# Replacements in an antibody Fv against a bacterial toxin 50 domain-containing protein

The target is a bacterial toxin 50 domain-containing protein from Pseudomonadaceae.

Target sequence: MAQQSKNSGLLQTIPKDFPEVSTKISQRQNRHTAGTQQLEERGSVGFVNSVSDAQKVLDAYHSGQVKILGKNGQGFPVVKFEGVTGTNVNLGVGITDQPTNVFVIKGTKKPSIVPTNPNWSQK

Starting Fv, numbered sequentially along each chain: VH: QITLKESGPTLVKPTQTLTLTCTVSGFSLTEYHVNWIRQPPGKALEWLGVIWGNGKKIYNAAFMSRLTITKDNSKNQVVLTMNNMDPVDTATYYCARTDPELDIFAFDYWGQGTLVTVSS VL: DIQMTQSPSSLSASVGDRVTITCKASQDILDDVAWYQQKPGKAPKLLIYDADLRFTGVPDRFSGSGYGTDFTFTISSLQPEDIATYFCQQDYRNPLTFGQGTKLEIK

Backbone model:
Amino acid sequence: MAQQSKNSGLLQTIPKDFPEVSTKISQRQNRHTAGTQQLEERGSVGFVNSVSDAQKVLDAYHSGQVKILGKNGQGFPVVKFEGVTGTNVNLGVGITDQPTNVFVIKGTKKPSIVPTNPNWSQK
Amino acid sequence: QITLKESGPTLVKPTQTLTLTCTVSGFSLTEYHVNWIRQPPGKALEWLGVIWGNGKKIYNAAFMSRLTITKDNSKNQVVLTMNNMDPVDTATYYCARTDPELDIFAFDYWGQGTLVTVSS
Amino acid sequence: DIQMTQSPSSLSASVGDRVTITCKASQDILDDVAWYQQKPGKAPKLLIYDADLRFTGVPDRFSGSGYGTDFTFTISSLQPEDIATYFCQQDYRNPLTFGQGTKLEIK
């Protein structure tokens, strides 16, 4: 039964075959966060506007308030969360400033949130 | 199965041009990056450069004046061309793959390498 | 260019031992370090990326740690098949650079 929070209308339990991810965003998030020296030094990669936005995605993952799209090739969860808009960058295909609500939850003990293709699908 | 295999001459004379071919299998050259790395005998590995899935090329500045990397996506081939070879360029040459989805610039699969000797 | 200083250059240990190899970067590179295994006559294999993430299929006995300039690679219980040379590599900034390697032997 999907009777959940009245404000969300959807709650999704994390499947048992998904990795156990820590609840707190790690320092690695800085390489994917706007305005940081780490993002500037890493080059043109996807980012969120703040560590707080990354934490909102991770909190939503743990509370069942994301749409789980699947796992990528490394087994990292890929989720859609409408509460945060990040920027996808993929210079290999000419994408420099693409808004997205789709994120990879990279890592387990030291998680970070990496924006990805808004049309991502499980292959 | 993901494989990369280097081929080309094993002996080159000083001043000649080296051409090596990396033939790949099990993945698309349009979706992954391919790097060239070499290891002189008894020394550390040296990254030479990379060609991205979209064809963008990035070279190590130490080699860029004499280095060209090209590819043919339909033939699954990546080609290294290095001009004006010198005995110090004697090394085992590797091609190696980078998976952009890992959010890294490290090398998840390598070829076995080919030894190129530069001597008179 | 970022220099990666790896130590020790060679190491001899017994089966079951805990083995530790270190790598030091000449500047802060966050956690942008990979570790490779290369057995004699074989292609290198990626073991660890982002300092502490195991690549798919890599046994649990292999681990990594570190942030900034000091990085550690550990084999928790050495197995006979772990005879190899191990390399660190920074992927923080071009040109990508490698440690000189650690040759690991079984006593």

All structures and binding changes here come from computational predictions, not from measurements.

## Trial 1: light-chain R93K

The light-chain replacement R93K is predicted to leave binding about unchanged. Arg93 only grazes target Glu41, and lysine makes no lasting contact, so little seems to be at stake in this exchange of positive side chains. The starting design remains the running best.

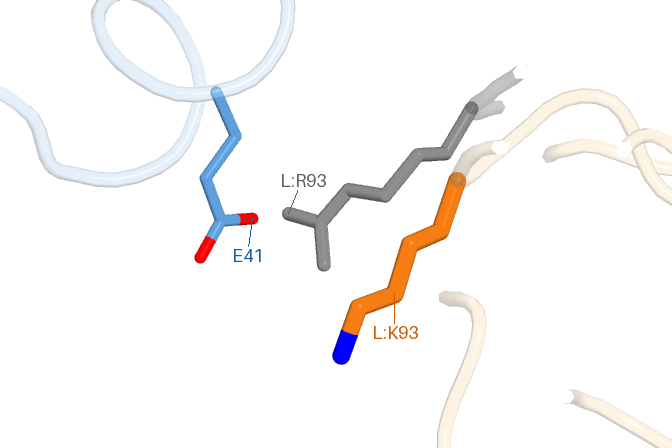
Light-chain R93K is shown near target Glu41, with the old side chain gray, the new one orange and the target blue. The close-ups each come from a single predicted structure, whose polar contacts are dashed; only those that persist from model to model count as bonds in the text.

## Trial 2: light-chain D31G

Light-chain D31G is predicted to strengthen binding and becomes the running best. Asp31 forms salt bridges with target Arg28 and Arg31, whereas glycine makes only a backbone hydrogen bond to Arg28. The pose shifts, moving heavy-chain Trp52 from target Leu91 to Arg42 and Gly43. The benefit may come from this repositioning.

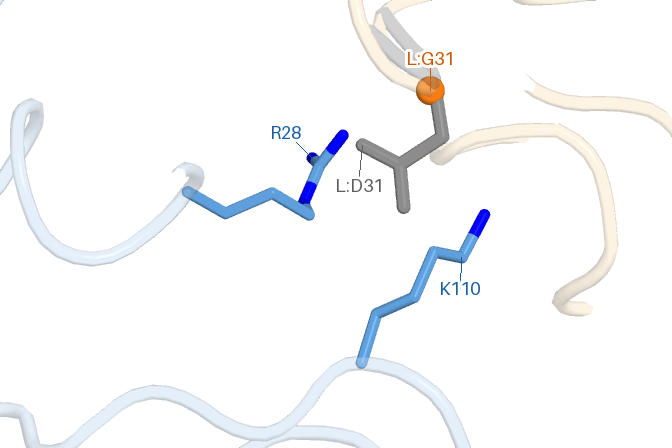
Light-chain D31G is shown with target Arg28 and Lys110, the old binder overlaid on the new pose.

## Trial 3: light-chain Y49L and T56V

Together, light-chain Y49L and T56V are computed to be unfavorable and are dropped. Val56 rests against target Gln74, but Leu49 cannot reproduce the hydrogen bond from Tyr49 to that residue. Heavy-chain Asp103 also loses its bonds to target Arg31. Gln74 may prefer a polar partner, though neither replacement is tested alone.

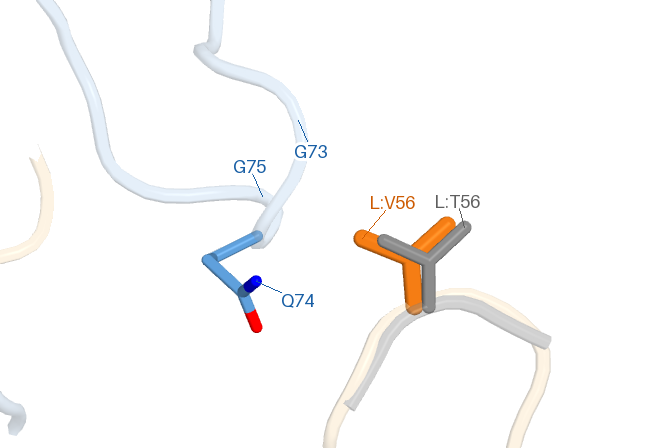
Light-chain T56V is shown with target Gly73, Gln74 and Gly75, the old binder overlaid on the new pose.

## Trial 4: heavy-chain T30R and light-chain D50L

Heavy-chain T30R with light-chain D50L comes out behind in the prediction, so the running best stands. Light-chain Asp50 pairs with target Arg28, Arg31 and Lys106. Leucine still touches this basic patch but cannot balance its charge, a plausible cost. Heavy-chain position 30 stays peripheral, and the pose shifts.

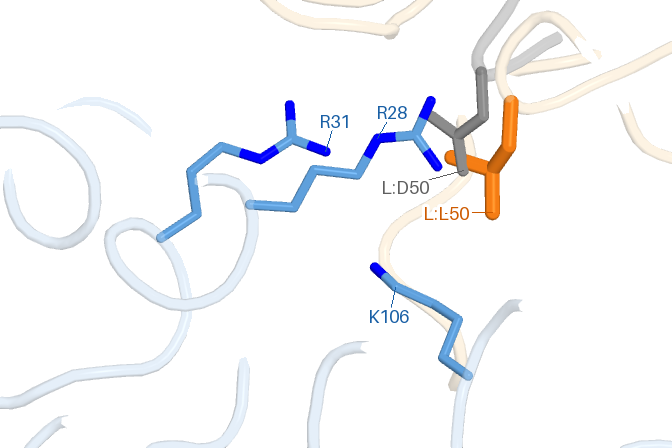
Light-chain D50L is shown with target Arg28, Arg31 and Lys106.

## Trial 5: heavy-chain T30L, light-chain G31D and D32V

Combining heavy-chain T30L with light-chain G31D and D32V is predicted to stabilize the complex, and all three carry forward. Restored light-chain Asp31 forms salt bridges with target Arg28 and Arg31, taking them over from light-chain position 32. Heavy-chain Leu30 merely brushes target Val93. The pose shifts, returning heavy-chain Trp52 and Asn54 to target Leu91. No single replacement can be credited.

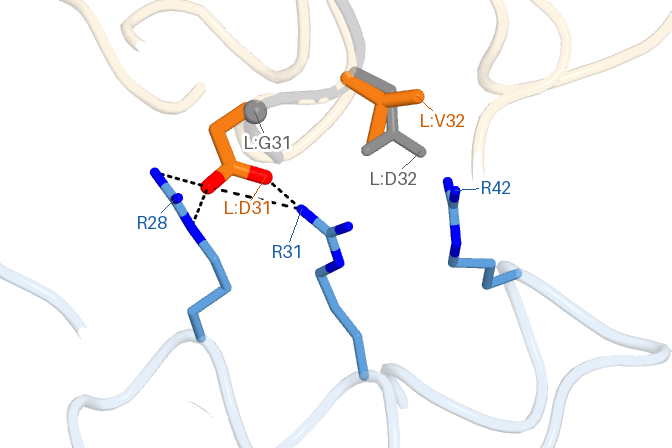
Light-chain D32V and G31D are shown with target Arg28, Arg31 and Arg42, the old binder overlaid on the new pose.

## Trial 6: light-chain V32D

The light-chain reversion V32D is predicted to weaken binding, so valine stays. Val32 scarcely reaches target Arg31 and Arg42, while aspartate forms salt bridges with both, and light-chain Leu30 loses its packing against target Arg31. The contacts do not readily explain the result. Perhaps the bridges fail to repay the cost of stripping water from a charge among other acidic residues.

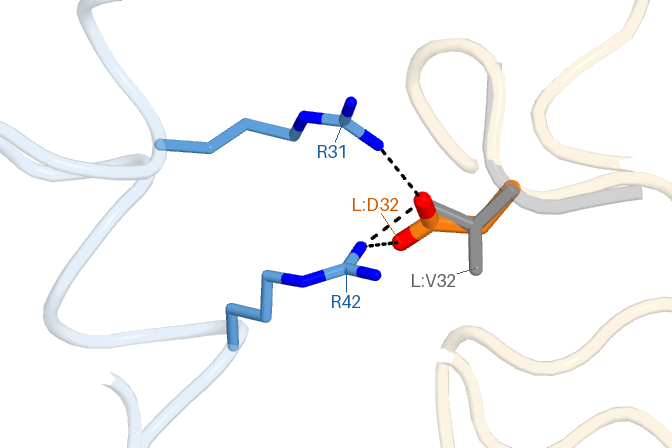
Light-chain V32D is shown with target Arg31 and Arg42.

## Trial 7: heavy-chain D103Y and light-chain D50Q

Heavy-chain D103Y plus light-chain D50Q is predicted to impair binding severely, and neither is kept. Both aspartates pair with target Arg31 and Lys106, and heavy-chain Asp103 also bonds to target His32 and Arg42. The variant cannot be placed reliably, so its contacts are unknown. Removing two negative charges from a basic site is a likely cause.

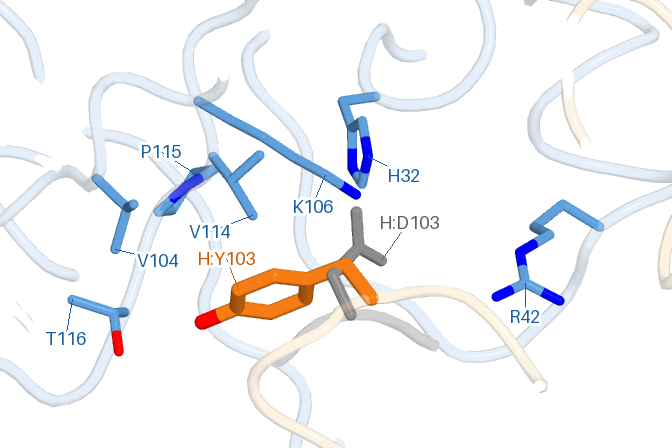
Heavy-chain D103Y is shown among target residues including His32, Arg42 and Lys106.

## Trial 8: light-chain Y49P

Light-chain Y49P is predicted to destabilize the complex and is discarded. This framework tyrosine hydrogen-bonds to target Gln74 and lies against Gln74 and Phe76. Proline keeps only the Gln74 packing, and light-chain Thr56 loses its backbone bond to that residue. As with leucine, the missing ring and hydroxyl probably matter.

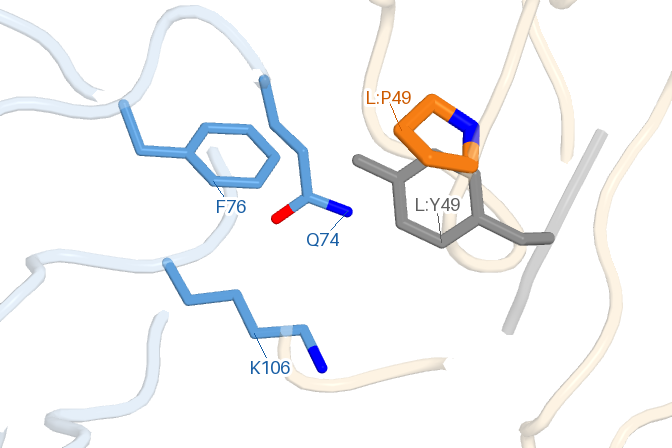
Light-chain Y49P is shown with target Gln74, Phe76 and Lys106.

## Trial 9: heavy-chain E101Y

Heavy-chain E101Y is computed to be unfavorable, leaving the running best in place. Glu101 lightly touches target Asn90 and Lys123, and tyrosine is just as loosely placed by Asn90 and Val93. Such faint contacts do not explain the loss.

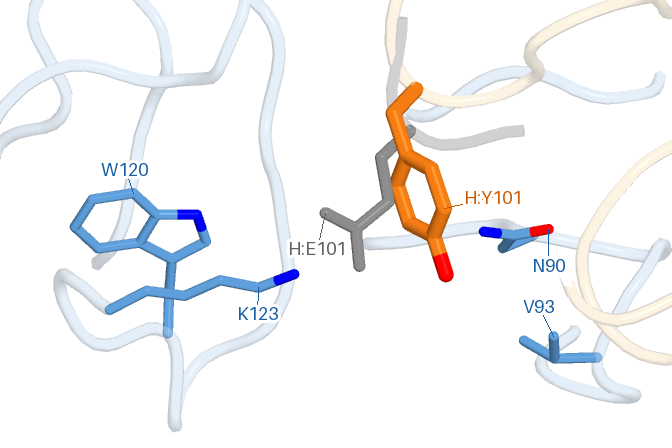
Heavy-chain E101Y is shown with target Asn90, Val93, Trp120 and Lys123.

## Trial 10: heavy-chain H33E

Heavy-chain H33E comes out ahead in the prediction and joins the running best. His33 grazes target Gly92, while glutamate has no persistent contact. Elsewhere, heavy-chain Ile104 settles against target Gln74, and heavy-chain Asp103 releases target Arg42. The effect appears indirect, perhaps through loop adjustment or longer-range attraction to the basic surface.

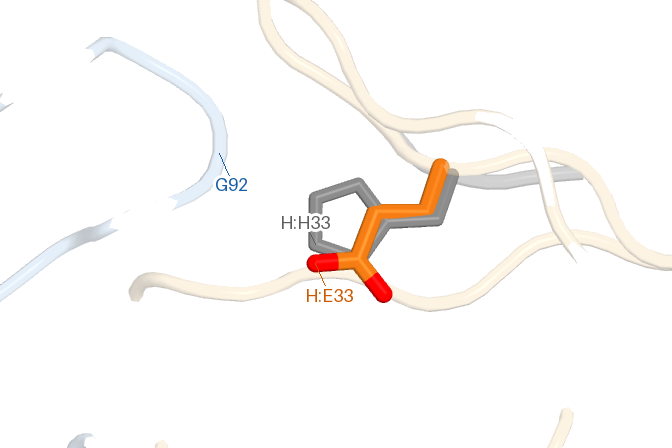
Heavy-chain H33E is shown with target Gly92.

## Trial 11: light-chain V32D and R93K

With light-chain V32D and R93K, binding is predicted to weaken sharply, and both are dropped. Asp32 turns valine's faint contact into a salt bridge with target Arg31, while Lys93 loses touch with target Glu41. Light-chain Asp52 and Leu53 lose contacts with target Arg28 and Lys106, respectively, and heavy-chain Ile104 leaves target Gln74. These losses may outweigh the gains, which include renewed bonds between heavy-chain Asp103 and target Arg42.

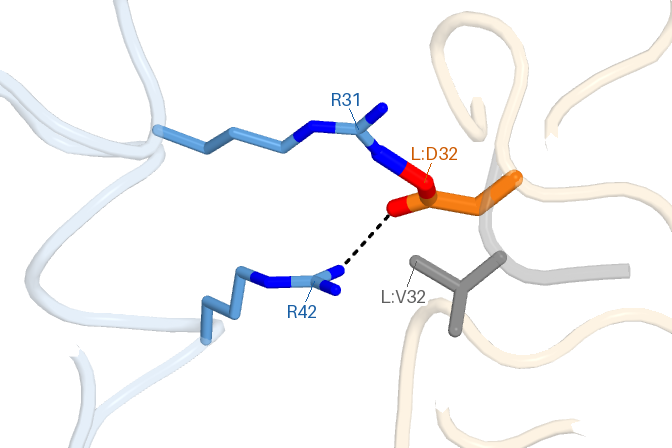
Light-chain V32D is shown beside target Arg31 and Arg42.

## Trial 12: light-chain V32D and L96R

Light-chain V32D and L96R are together predicted to improve binding, giving a new running best. Unlike valine, Asp32 forms salt bridges with target Arg31 and Arg42. Heavy-chain Trp52 gains packing against target Arg42 and Gly43, as does heavy-chain Leu30 against target Gly92.

Neither leucine nor arginine at light-chain position 96 steadily touches the target. Given the earlier V32D results, Arg96 might offset the binder's crowded negative charge, but it is never tested alone.

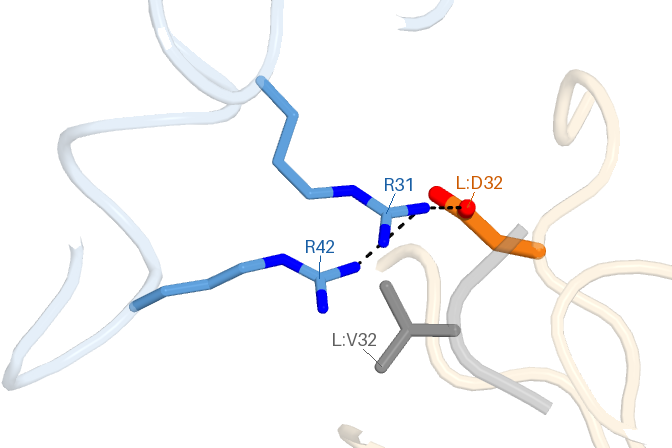
Light-chain V32D is drawn with target Arg31 and Arg42.

## Trial 13: heavy-chain D103H and light-chain L53Q

Heavy-chain D103H with light-chain L53Q comes out far behind in the prediction and is set aside. Histidine lies against target His32, Val45 and Val114 but lacks aspartate's hydrogen bond to His32 and salt bridge to Lys106. Glutamine gives up leucine's packing against target Phe76 and Lys106. Either loss could contribute.

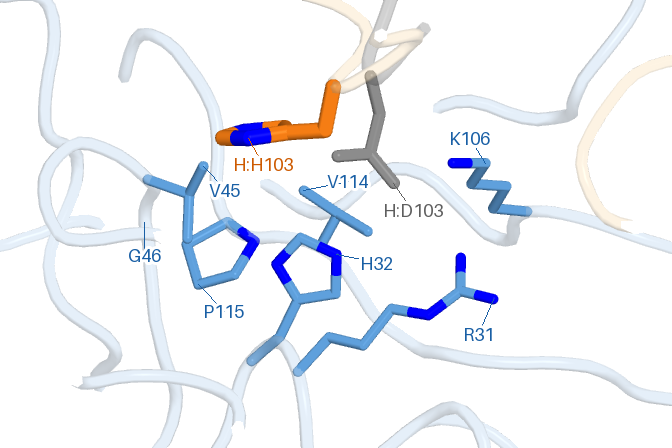
Heavy-chain D103H is shown among target residues including His32, Val45, Lys106 and Val114.

## Trial 14: heavy-chain D103E, light-chain Y49F and D91A

Heavy-chain D103E with light-chain Y49F and D91A is predicted to destabilize the complex greatly, and none is retained. Glutamate rests on target Val45, losing aspartate's bonds to His32 and Lys106. Phenylalanine packs against target Gln74 and Phe76 without tyrosine's hydrogen bond, and alanine forfeits a salt bridge to target Arg42. Side-chain length may matter alongside charge at heavy-chain position 103, though the three effects cannot be separated.

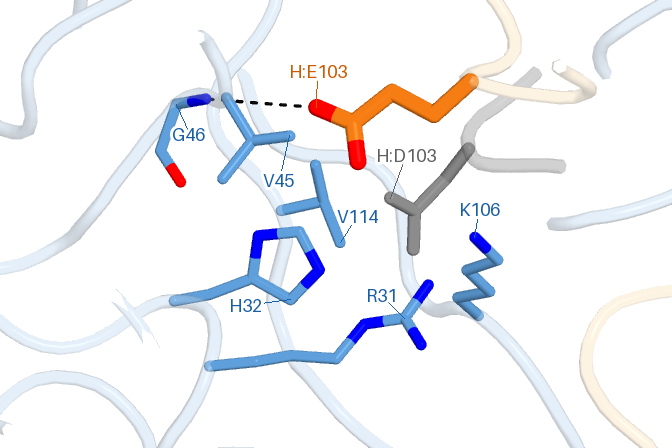
Heavy-chain D103E is shown among target residues including His32, Val45 and Lys106.

## The overall best: heavy-chain T30L and H33E, light-chain L96R

The trial 12 design is predicted to bind far better than the start, with a confidently modelled interface. Light-chain positions 31 and 32 are both aspartate again.

Final Fv: VH: QITLKESGPTLVKPTQTLTLTCTVSGFSLLEYEVNWIRQPPGKALEWLGVIWGNGKKIYNAAFMSRLTITKDNSKNQVVLTMNNMDPVDTATYYCARTDPELDIFAFDYWGQGTLVTVSS VL: DIQMTQSPSSLSASVGDRVTITCKASQDILDDVAWYQQKPGKAPKLLIYDADLRFTGVPDRFSGSGYGTDFTFTISSLQPEDIATYFCQQDYRNPRTFGQGTKLEIK

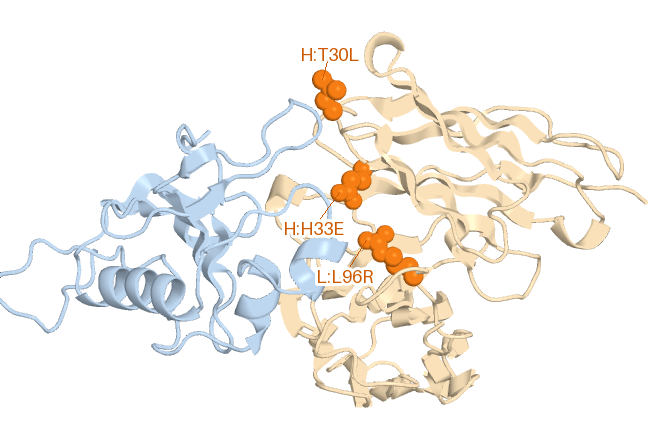
The final complex is shown with the target pale blue, the binder pale orange and side chains that differ from the start as orange spheres.

## What this target wants from a binder

The predictions favor short acidic side chains facing target Arg28, Arg31, Arg42, Lys106 and Lys110. Heavy-chain Asp103 and light-chain Asp50 appear central, supported by light-chain Asp31, Asp52 and Asp91. Around them, the favored design places light-chain Tyr49 at target Gln74, light-chain Leu53 at target Phe76, and heavy-chain Trp52 at target Leu91. Glutamate is preferred at heavy-chain positions 33 and 101 despite little direct contact.

The predictions argue against losing the tyrosine at light-chain position 49, or replacing heavy-chain Asp103 or light-chain Asp50, although those aspartates change only in combinations. They also caution against adding salt bridges indiscriminately: light-chain Asp32 beats valine only in the trial that also brings light-chain Arg96.